# Nanobody variants against a DUF736 domain protein

The target was a DUF736 domain-containing protein from Alphaproteobacteria. The site comprised several strands, their adjoining loops and the N-terminal end of the chain.

Target sequence: MSSKLASLTKNDKDIFVGTLATMAVRTRISIVPNAKAHGDQPDYRIFANGDYEIGAAWKKMSETTGNEYLSVKMAAPELGAMAIYANVIALDQIGEDNVTHLMLWSAREPQASASQMAA

Starting nanobody: QVQLVESGGGLVQAGGSLRLSCAASGFTVSSYAMGWYRQAPGKQRELVAAIYRSGKTKYGDSVKGRFTISRGNAKNTVYLQMNSLSVEDTAVYYCARFKNDSEFVGSEDLVAYWGQGTQVTVSS

The predicted pose of the binder on its target:
Amino acid sequence: MSSKLASLTKNDKDIFVGTLATMAVRTRISIVPNAKAHGDQPDYRIFANGDYEIGAAWKKMSETTGNEYLSVKMAAPELGAMAIYANVIALDQIGEDNVTHLMLWSAREPQASASQMAA
Amino acid sequence: QVQLVESGGGLVQAGGSLRLSCAASGFTVSSYAMGWYRQAPGKQRELVAAIYRSGKTKYGDSVKGRFTISRGNAKNTVYLQMNSLSVEDTAVYYCARFKNDSEFVGSEDLVAYWGQGTQVTVSS
């Protein structure tokens, strides 16, 4: 079972913006391209309130459909003791308020796989 | 105008079979990921089956091997063949069109349109 953590709008600079909402936290976030991405470095960095880095994302390809998505990891004291894992999924059509993507929470195996969907 | 209309539900004895149909209008079924959900009394709505644009399929664990999702593109219709039915399969069954063609379609957050549902009742 997945649940929505954010509705995101991707702009023409490849930046995703929206509001991260959990039971305990509601804050503006941005997912910003990482200009020095190579190897296992993240493709994006995630900021709360403009400049507080809370996580990273990696481009992945769906084995089932061939569509690209982002695998997200977030960790910050405000988010609790455990890292939060999620996937950013493009919508087929632009939604209300120009929503282009959803961030959906994903459970992760105890052995720290990068993504539950990597299997 | 997108519409999904389910049919084929009803009363069936345990061990029996039913085929549900979901007639679609306003879009072409083969252009989207499509699926079936069900909701039993007092339970959360759950994914039963999905069919991706490619024709690949995904099934819930409790129905795998017994149910088959397919589509008839000439009739613009999605089907759910349900075999070896038991009382635990009693539910309202809903057709769905997803917002995205991805393995994440098990989440209700990725459902764009729902049908009105069709009741399936399995008697012992």

Nothing was measured at the bench: the structures and the changes in binding all came from prediction. Residues are numbered sequentially along each chain, not by an antibody scheme.

The starting nanobody engaged mainly through CDR3. Its Phe104 and Leu110 lay against the target's strands, residues 99 to 103 reached the target segments around Thr65 and Leu91, and Asp109 met the target's N-terminus. From CDR2, Tyr52 rested on target Thr64 and Thr65. Each mutant was made from, and compared with, the parent sequence, meaning the best design up to that point.

1. K99L replaced a CDR3 lysine that lay against target Leu91 and shared a main-chain hydrogen bond with target Asp92. Computed binding went down sharply. The mutant could not be placed reliably on the target, so there were no new contacts to read. Lysine offers a long, flexible hydrocarbon stem with a charged tip, and a shorter, branched, neutral leucine may have been a poor substitute for that combination.

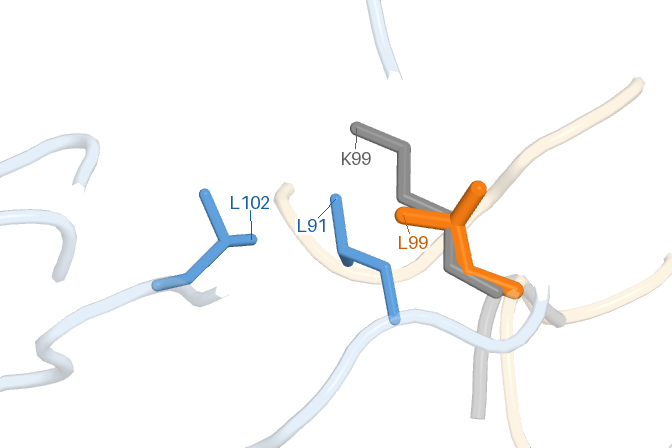
K99L beside target Leu91 and Leu102, with the old side chain in gray, the new one in orange and target residues in blue. In every panel, a dashed line is a polar contact in that particular model; the text counts only contacts that most of the models share.

2. K99R+D109Q changed the same lysine along with Asp109, which touched target Lys4 and Leu104 and hydrogen-bonded to the Lys4 backbone. The pair lowered computed binding and left the complex uncertain. Arginine kept the positive charge in a bulkier head, while glutamine removed a negative charge near a target lysine. Either swap could have been responsible.

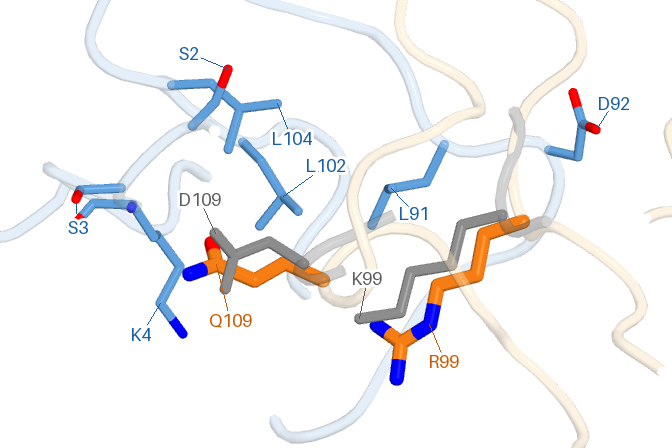
K99R+D109Q with target Ser2, Ser3, Lys4, Leu91, Asp92, Leu102 and Leu104.

3. K99H+S107F put histidine in place of the lysine beside target Leu91 and Asp92, and phenylalanine in place of a CDR3 serine that only grazed target Leu104. Computed binding went down, and no dependable arrangement emerged. A rigid ring may have been hard to accommodate at either position, but the two effects could not be separated.

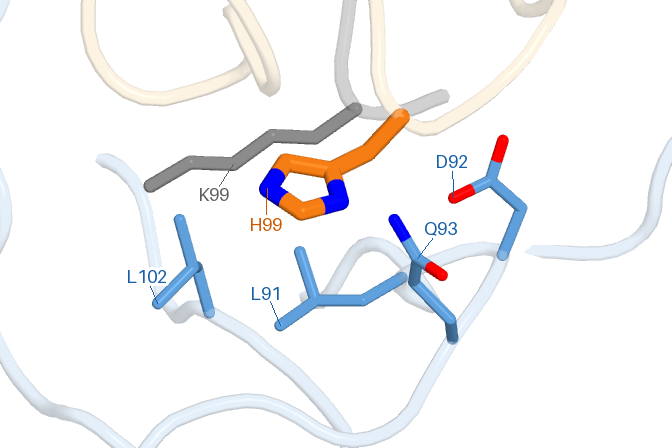
K99H with target Leu91, Asp92, Gln93 and Leu102.

4. D101N+L110W altered two CDR3 contacts. Asp101 had leaned on target Thr65 and made backbone hydrogen bonds to Thr65 and Asn67, while Leu110 had covered target Ile89 and Leu104. There was a large drop in computed binding, with no trustworthy model of the interface. Tryptophan may have been too big for that aliphatic patch, or the loop may have needed the aspartate's charge.

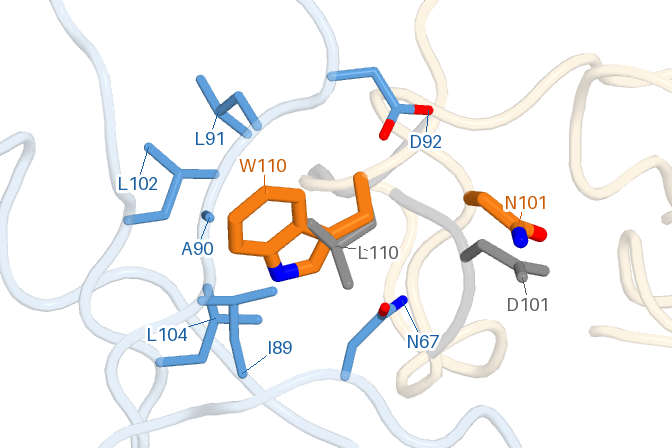
D101N+L110W laid onto the parent's pose, with target residues including Asn67, Ile89, Leu102 and Leu104.

5. G106D added an acidic side chain at a CDR3 glycine that had no consistent contact with the target. Computed binding went up, and this mutant became the parent sequence. Asp106 made no lasting contact either, but Arg53 in CDR2 gained a salt bridge to target Asp92. The benefit was presumably indirect. Aspartate allows fewer backbone conformations than glycine and may have steadied the loop, though the contacts did not establish this.

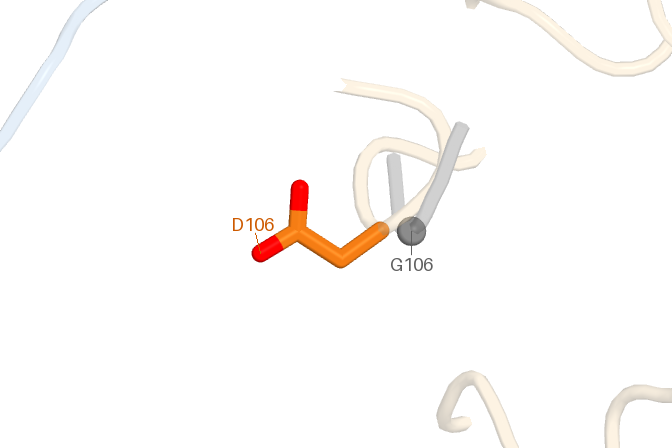
G106D, with no target residue near enough to be drawn.

6. S107R replaced a serine that, in the new parent, hydrogen-bonded to target Ser3. Computed binding fell steeply, and the nanobody's position became uncertain. A small hydroxyl suits a short-range polar contact, and the long, charged arginine probably could not fit as closely against the target's N-terminal segment.

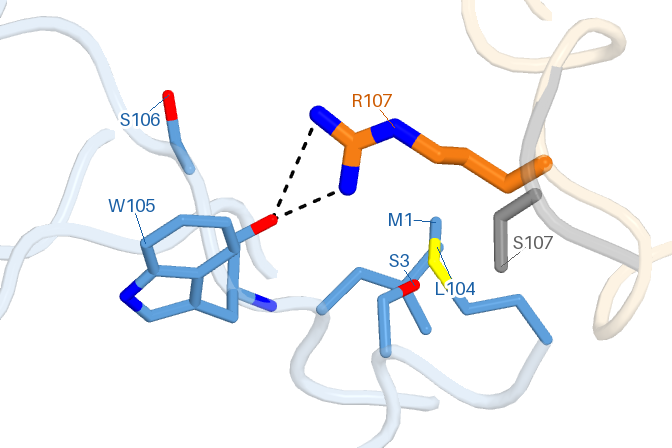
S107R with target Met1, Ser3, Leu104, Trp105 and Ser106.

7. K99V returned to the lysine that contacted target Leu91 and the backbone of Asp92. The swap sent computed binding far down and gave no reliable complex. Valine, like leucine, is hydrophobic, so greasiness alone seemed insufficient beside Leu91. All the swaps at this position were consistent with a preference for lysine's slender reach, perhaps together with its charge.

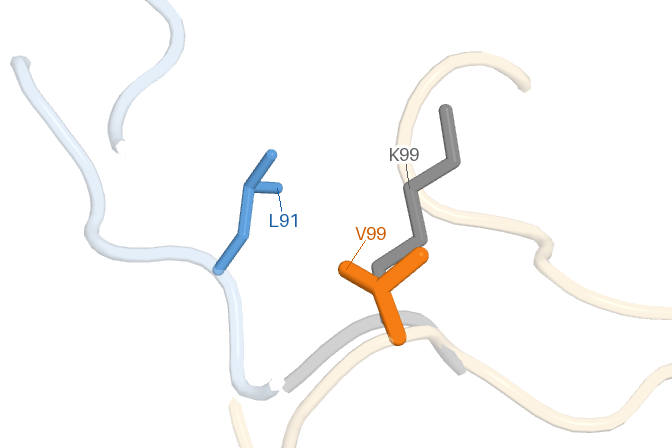
K99V beside target Leu91.

8. D101H exchanged the aspartate that rested on target Thr65 and made a backbone hydrogen bond to target Asn67. Computed binding dropped a long way. The model was too uncertain to show new contacts. Histidine could in principle make the same backbone bond, so the loss suggested that aspartate's size or charge helped hold this stretch of CDR3 in place.

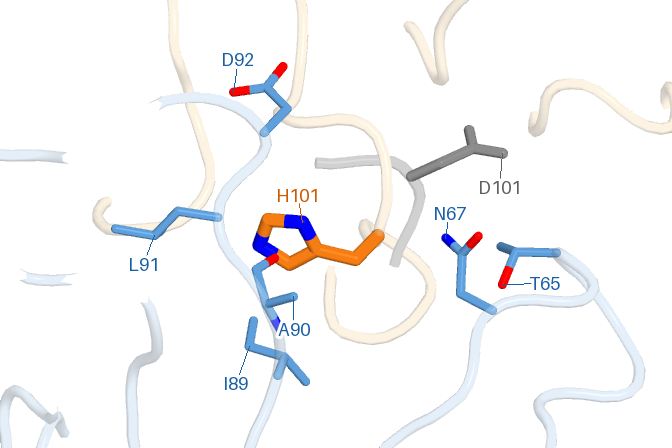
D101H with target Thr65, Asn67 and Ile89 through Asp92.

9. N100S shortened a CDR3 asparagine that hydrogen-bonded to the backbone of target Ala90 and pressed against Ala90 and Leu91. Computed binding went up greatly, and the swap joined G106D in the parent sequence. Ser100 kept the hydrogen bond without the packing, and nanobody Asp101 no longer rested on target Thr65. A gain despite lost contacts suggested that asparagine had been crowded against this target loop and that a smaller residue fitted more comfortably.

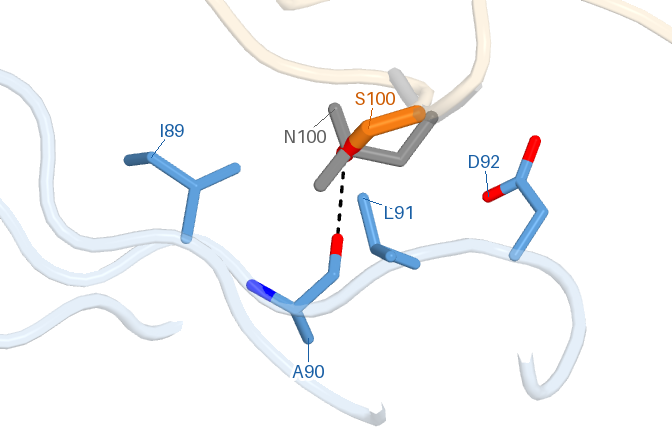
N100S with target Ile89, Ala90, Leu91 and Asp92.

10. Y32R+E103R replaced a CDR1 tyrosine that brushed target Asp92 and Gln93, and a CDR3 glutamate that hydrogen-bonded to target Ser62. Together they brought computed binding down heavily. Arg32 remained peripheral, while Arg103 met Gln116, Ala118 and Ala119 in the target's C-terminal tail. Nanobody Phe104 left target Tyr69 and Ile89 for Leu104, and Ser107 lost its bond to target Ser3. Added contacts from nanobody Arg97 to target Gln93 and from Asp101 to target Thr65 did not compensate. The charge reversal at 103 plausibly disturbed the neighboring phenylalanine, although neither swap was tested alone.

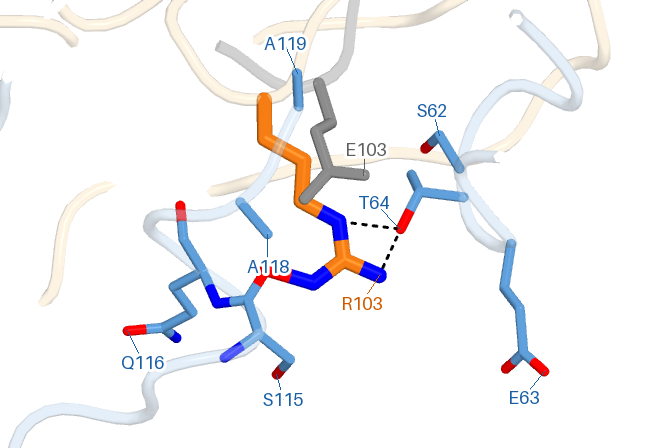
E103R with target residues including Ser62, Glu63, Thr64, Gln116, Ala118 and Ala119.

11. Y32W+F104L enlarged the tyrosine near target Asp92 and Gln93 and trimmed the phenylalanine seated on target Tyr69, Asn87 and Ile89. The loss in computed binding was large. Trp32 now lay against target Gln93 and nanobody Glu103 against target Tyr69, but the new leucine found no stable partner. That pointed to a need for a broad aromatic ring across these strands, without excluding a cost from the tryptophan.

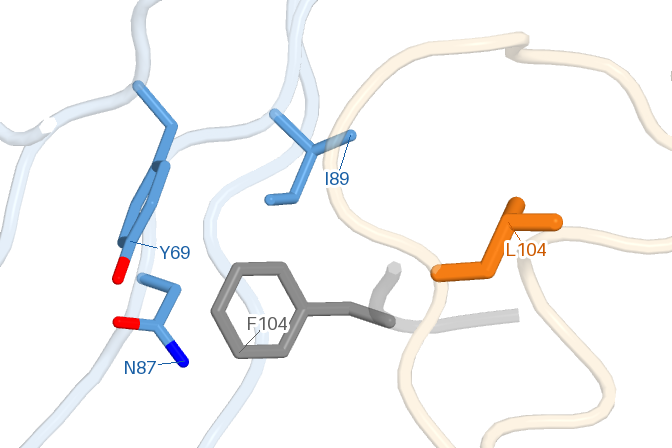
F104L with target Tyr69, Asn87 and Ile89.

12. Y52T+D101L removed the CDR2 ring lying on target Thr64 and Thr65, along with the aspartate that made backbone hydrogen bonds to target Thr65 and Asn67. Computed binding went down severely, leaving no credible placement. Both residues had held the same target loop, so losing the ring, putting a hydrophobic side chain in a polar setting, or both may have loosened that grip.

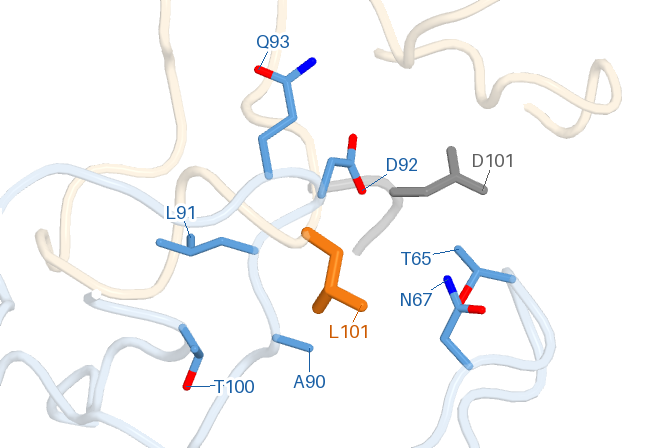
D101L laid onto the parent's pose, with target residues including Thr65, Asn67, Ala90 and Asp92.

13. S100Y introduced a large ring where serine had hydrogen-bonded to the backbone of target Ala90. Computed binding came out far lower. Tyr100 contacted target Ile89, Leu91 and Leu102, but the nanobody shifted, bringing its Ser102, Glu103 and Phe104 to target Ile89, Thr64 and Ser2, respectively. Lys99 lost its hold on target Leu91 and Asp92, and Ser107 let go of target Ser3. The ring apparently found room only by displacing more useful interactions, as expected of a tight position.

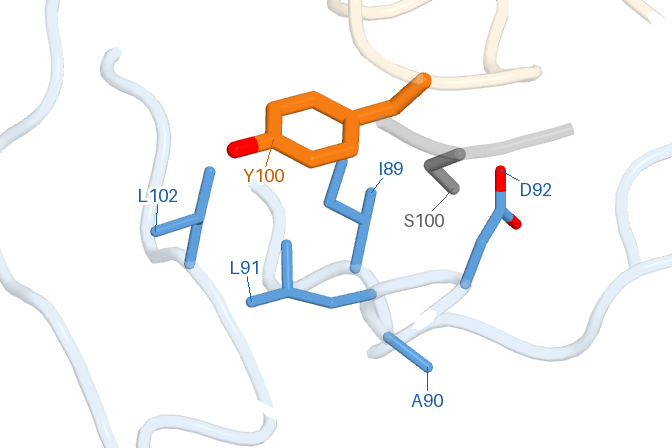
S100Y with target Ile89 through Asp92 and Leu102.

14. R53K+E103H changed the arginine salt-bridged to target Asp92 and the glutamate bonded to target Ser62. Computed binding held about level, and the parent sequence was retained. Lys53 preserved the salt bridge, and His103 preserved the hydrogen bond while settling against target Ser62, Thr64 and Tyr69. Each replacement seemed able to do its predecessor's job, so a negative charge at 103 did not appear essential.

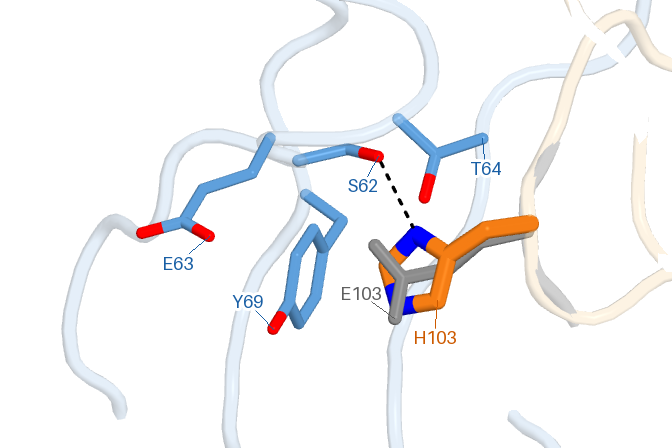
E103H with target Ser62, Glu63, Thr64 and Tyr69.

15. S54N lengthened a CDR2 serine that had no persistent target contact. Computed binding was essentially unchanged, so the parent sequence stayed as it was. Asn54 did reach the backbone of target Thr64 with a hydrogen bond. At the rim of an interface, such a bond may do little more than replace one to water.

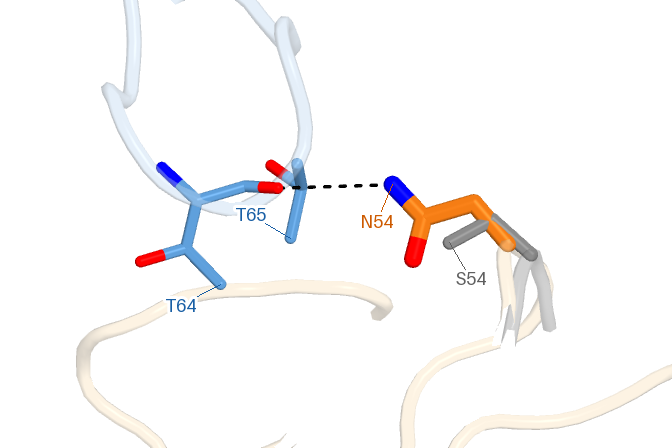
S54N with target Thr64 and Thr65.

16. S54N+S100A combined the swap at that noncontacting CDR2 serine with removal of the hydroxyl bonded to the backbone of target Ala90. Computed binding rose, and both swaps were kept. Asn54 again bonded to the backbone of target Thr64, while Ala100 only skimmed target Ile89 through Asp92. Since S54N alone had been neutral, the gain probably came from alanine, by itself or in concert with Asn54. A methyl group takes little space and avoids the cost of stripping water from a hydroxyl, which may have outweighed the lost bond.

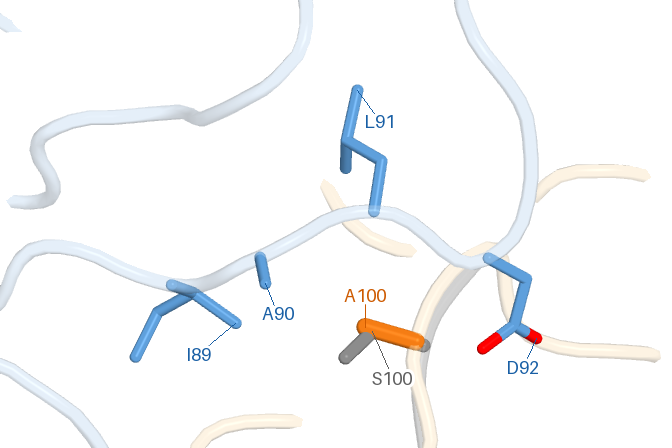
S100A with target Ile89, Ala90, Leu91 and Asp92.

The best design carried S54N+N100A+G106D relative to the start. Its computed binding was far higher, and its interface was predicted with confidence.

Final nanobody: QVQLVESGGGLVQAGGSLRLSCAASGFTVSSYAMGWYRQAPGKQRELVAAIYRNGKTKYGDSVKGRFTISRGNAKNTVYLQMNSLSVEDTAVYYCARFKADSEFVDSEDLVAYWGQGTQVTVSS

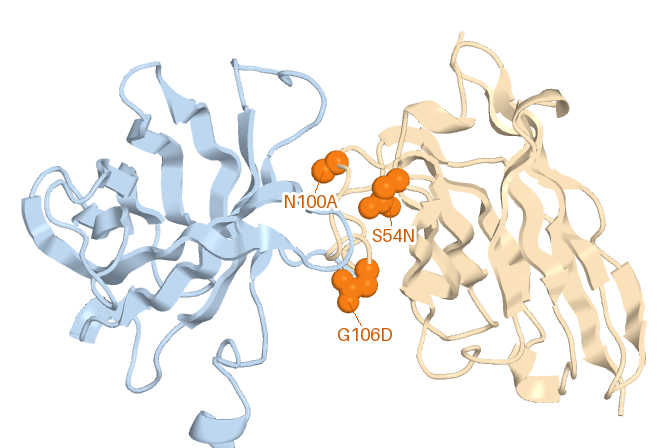
The whole final complex, with the target in pale blue, the nanobody in pale orange and side chains that differ from the start as orange spheres.

For this target, the predictions favored a CDR3 with a hydrophobic center and polar contacts around it. At the center, aromatic Phe104 covered target Tyr69, Asn87 and Ile89, and aliphatic Leu110 covered target Ile89 and Leu104. Lysine was preferred at 99, alongside target Leu91 and Asp92, and aspartate at 101, beside target Asn67. Between them, position 100 did best when small, with alanine ahead of serine and both asparagine and tyrosine well behind. Aspartate was preferred to glycine at 106, even without a steady contact of its own.

Around that center, the models favored a hydrogen-bonding residue at 103 for target Ser62 and a positive charge at 53 for target Asp92. Nanobody Tyr52, Asn54 and Lys56 lined the target loop from Glu63 to Thr65, while Ser107, Glu108, Asp109 and framework Gln44 held the target's first four residues. The predictions argued most directly against branched hydrophobic residues at 99, bulk at 100, histidine at 101 and arginine at 107. The evidence against arginine at 103, leucine at 104 and tryptophan at 110 was weaker, coming only from paired swaps. Throughout, keeping CDR3 seated appeared to matter more than adding contacts.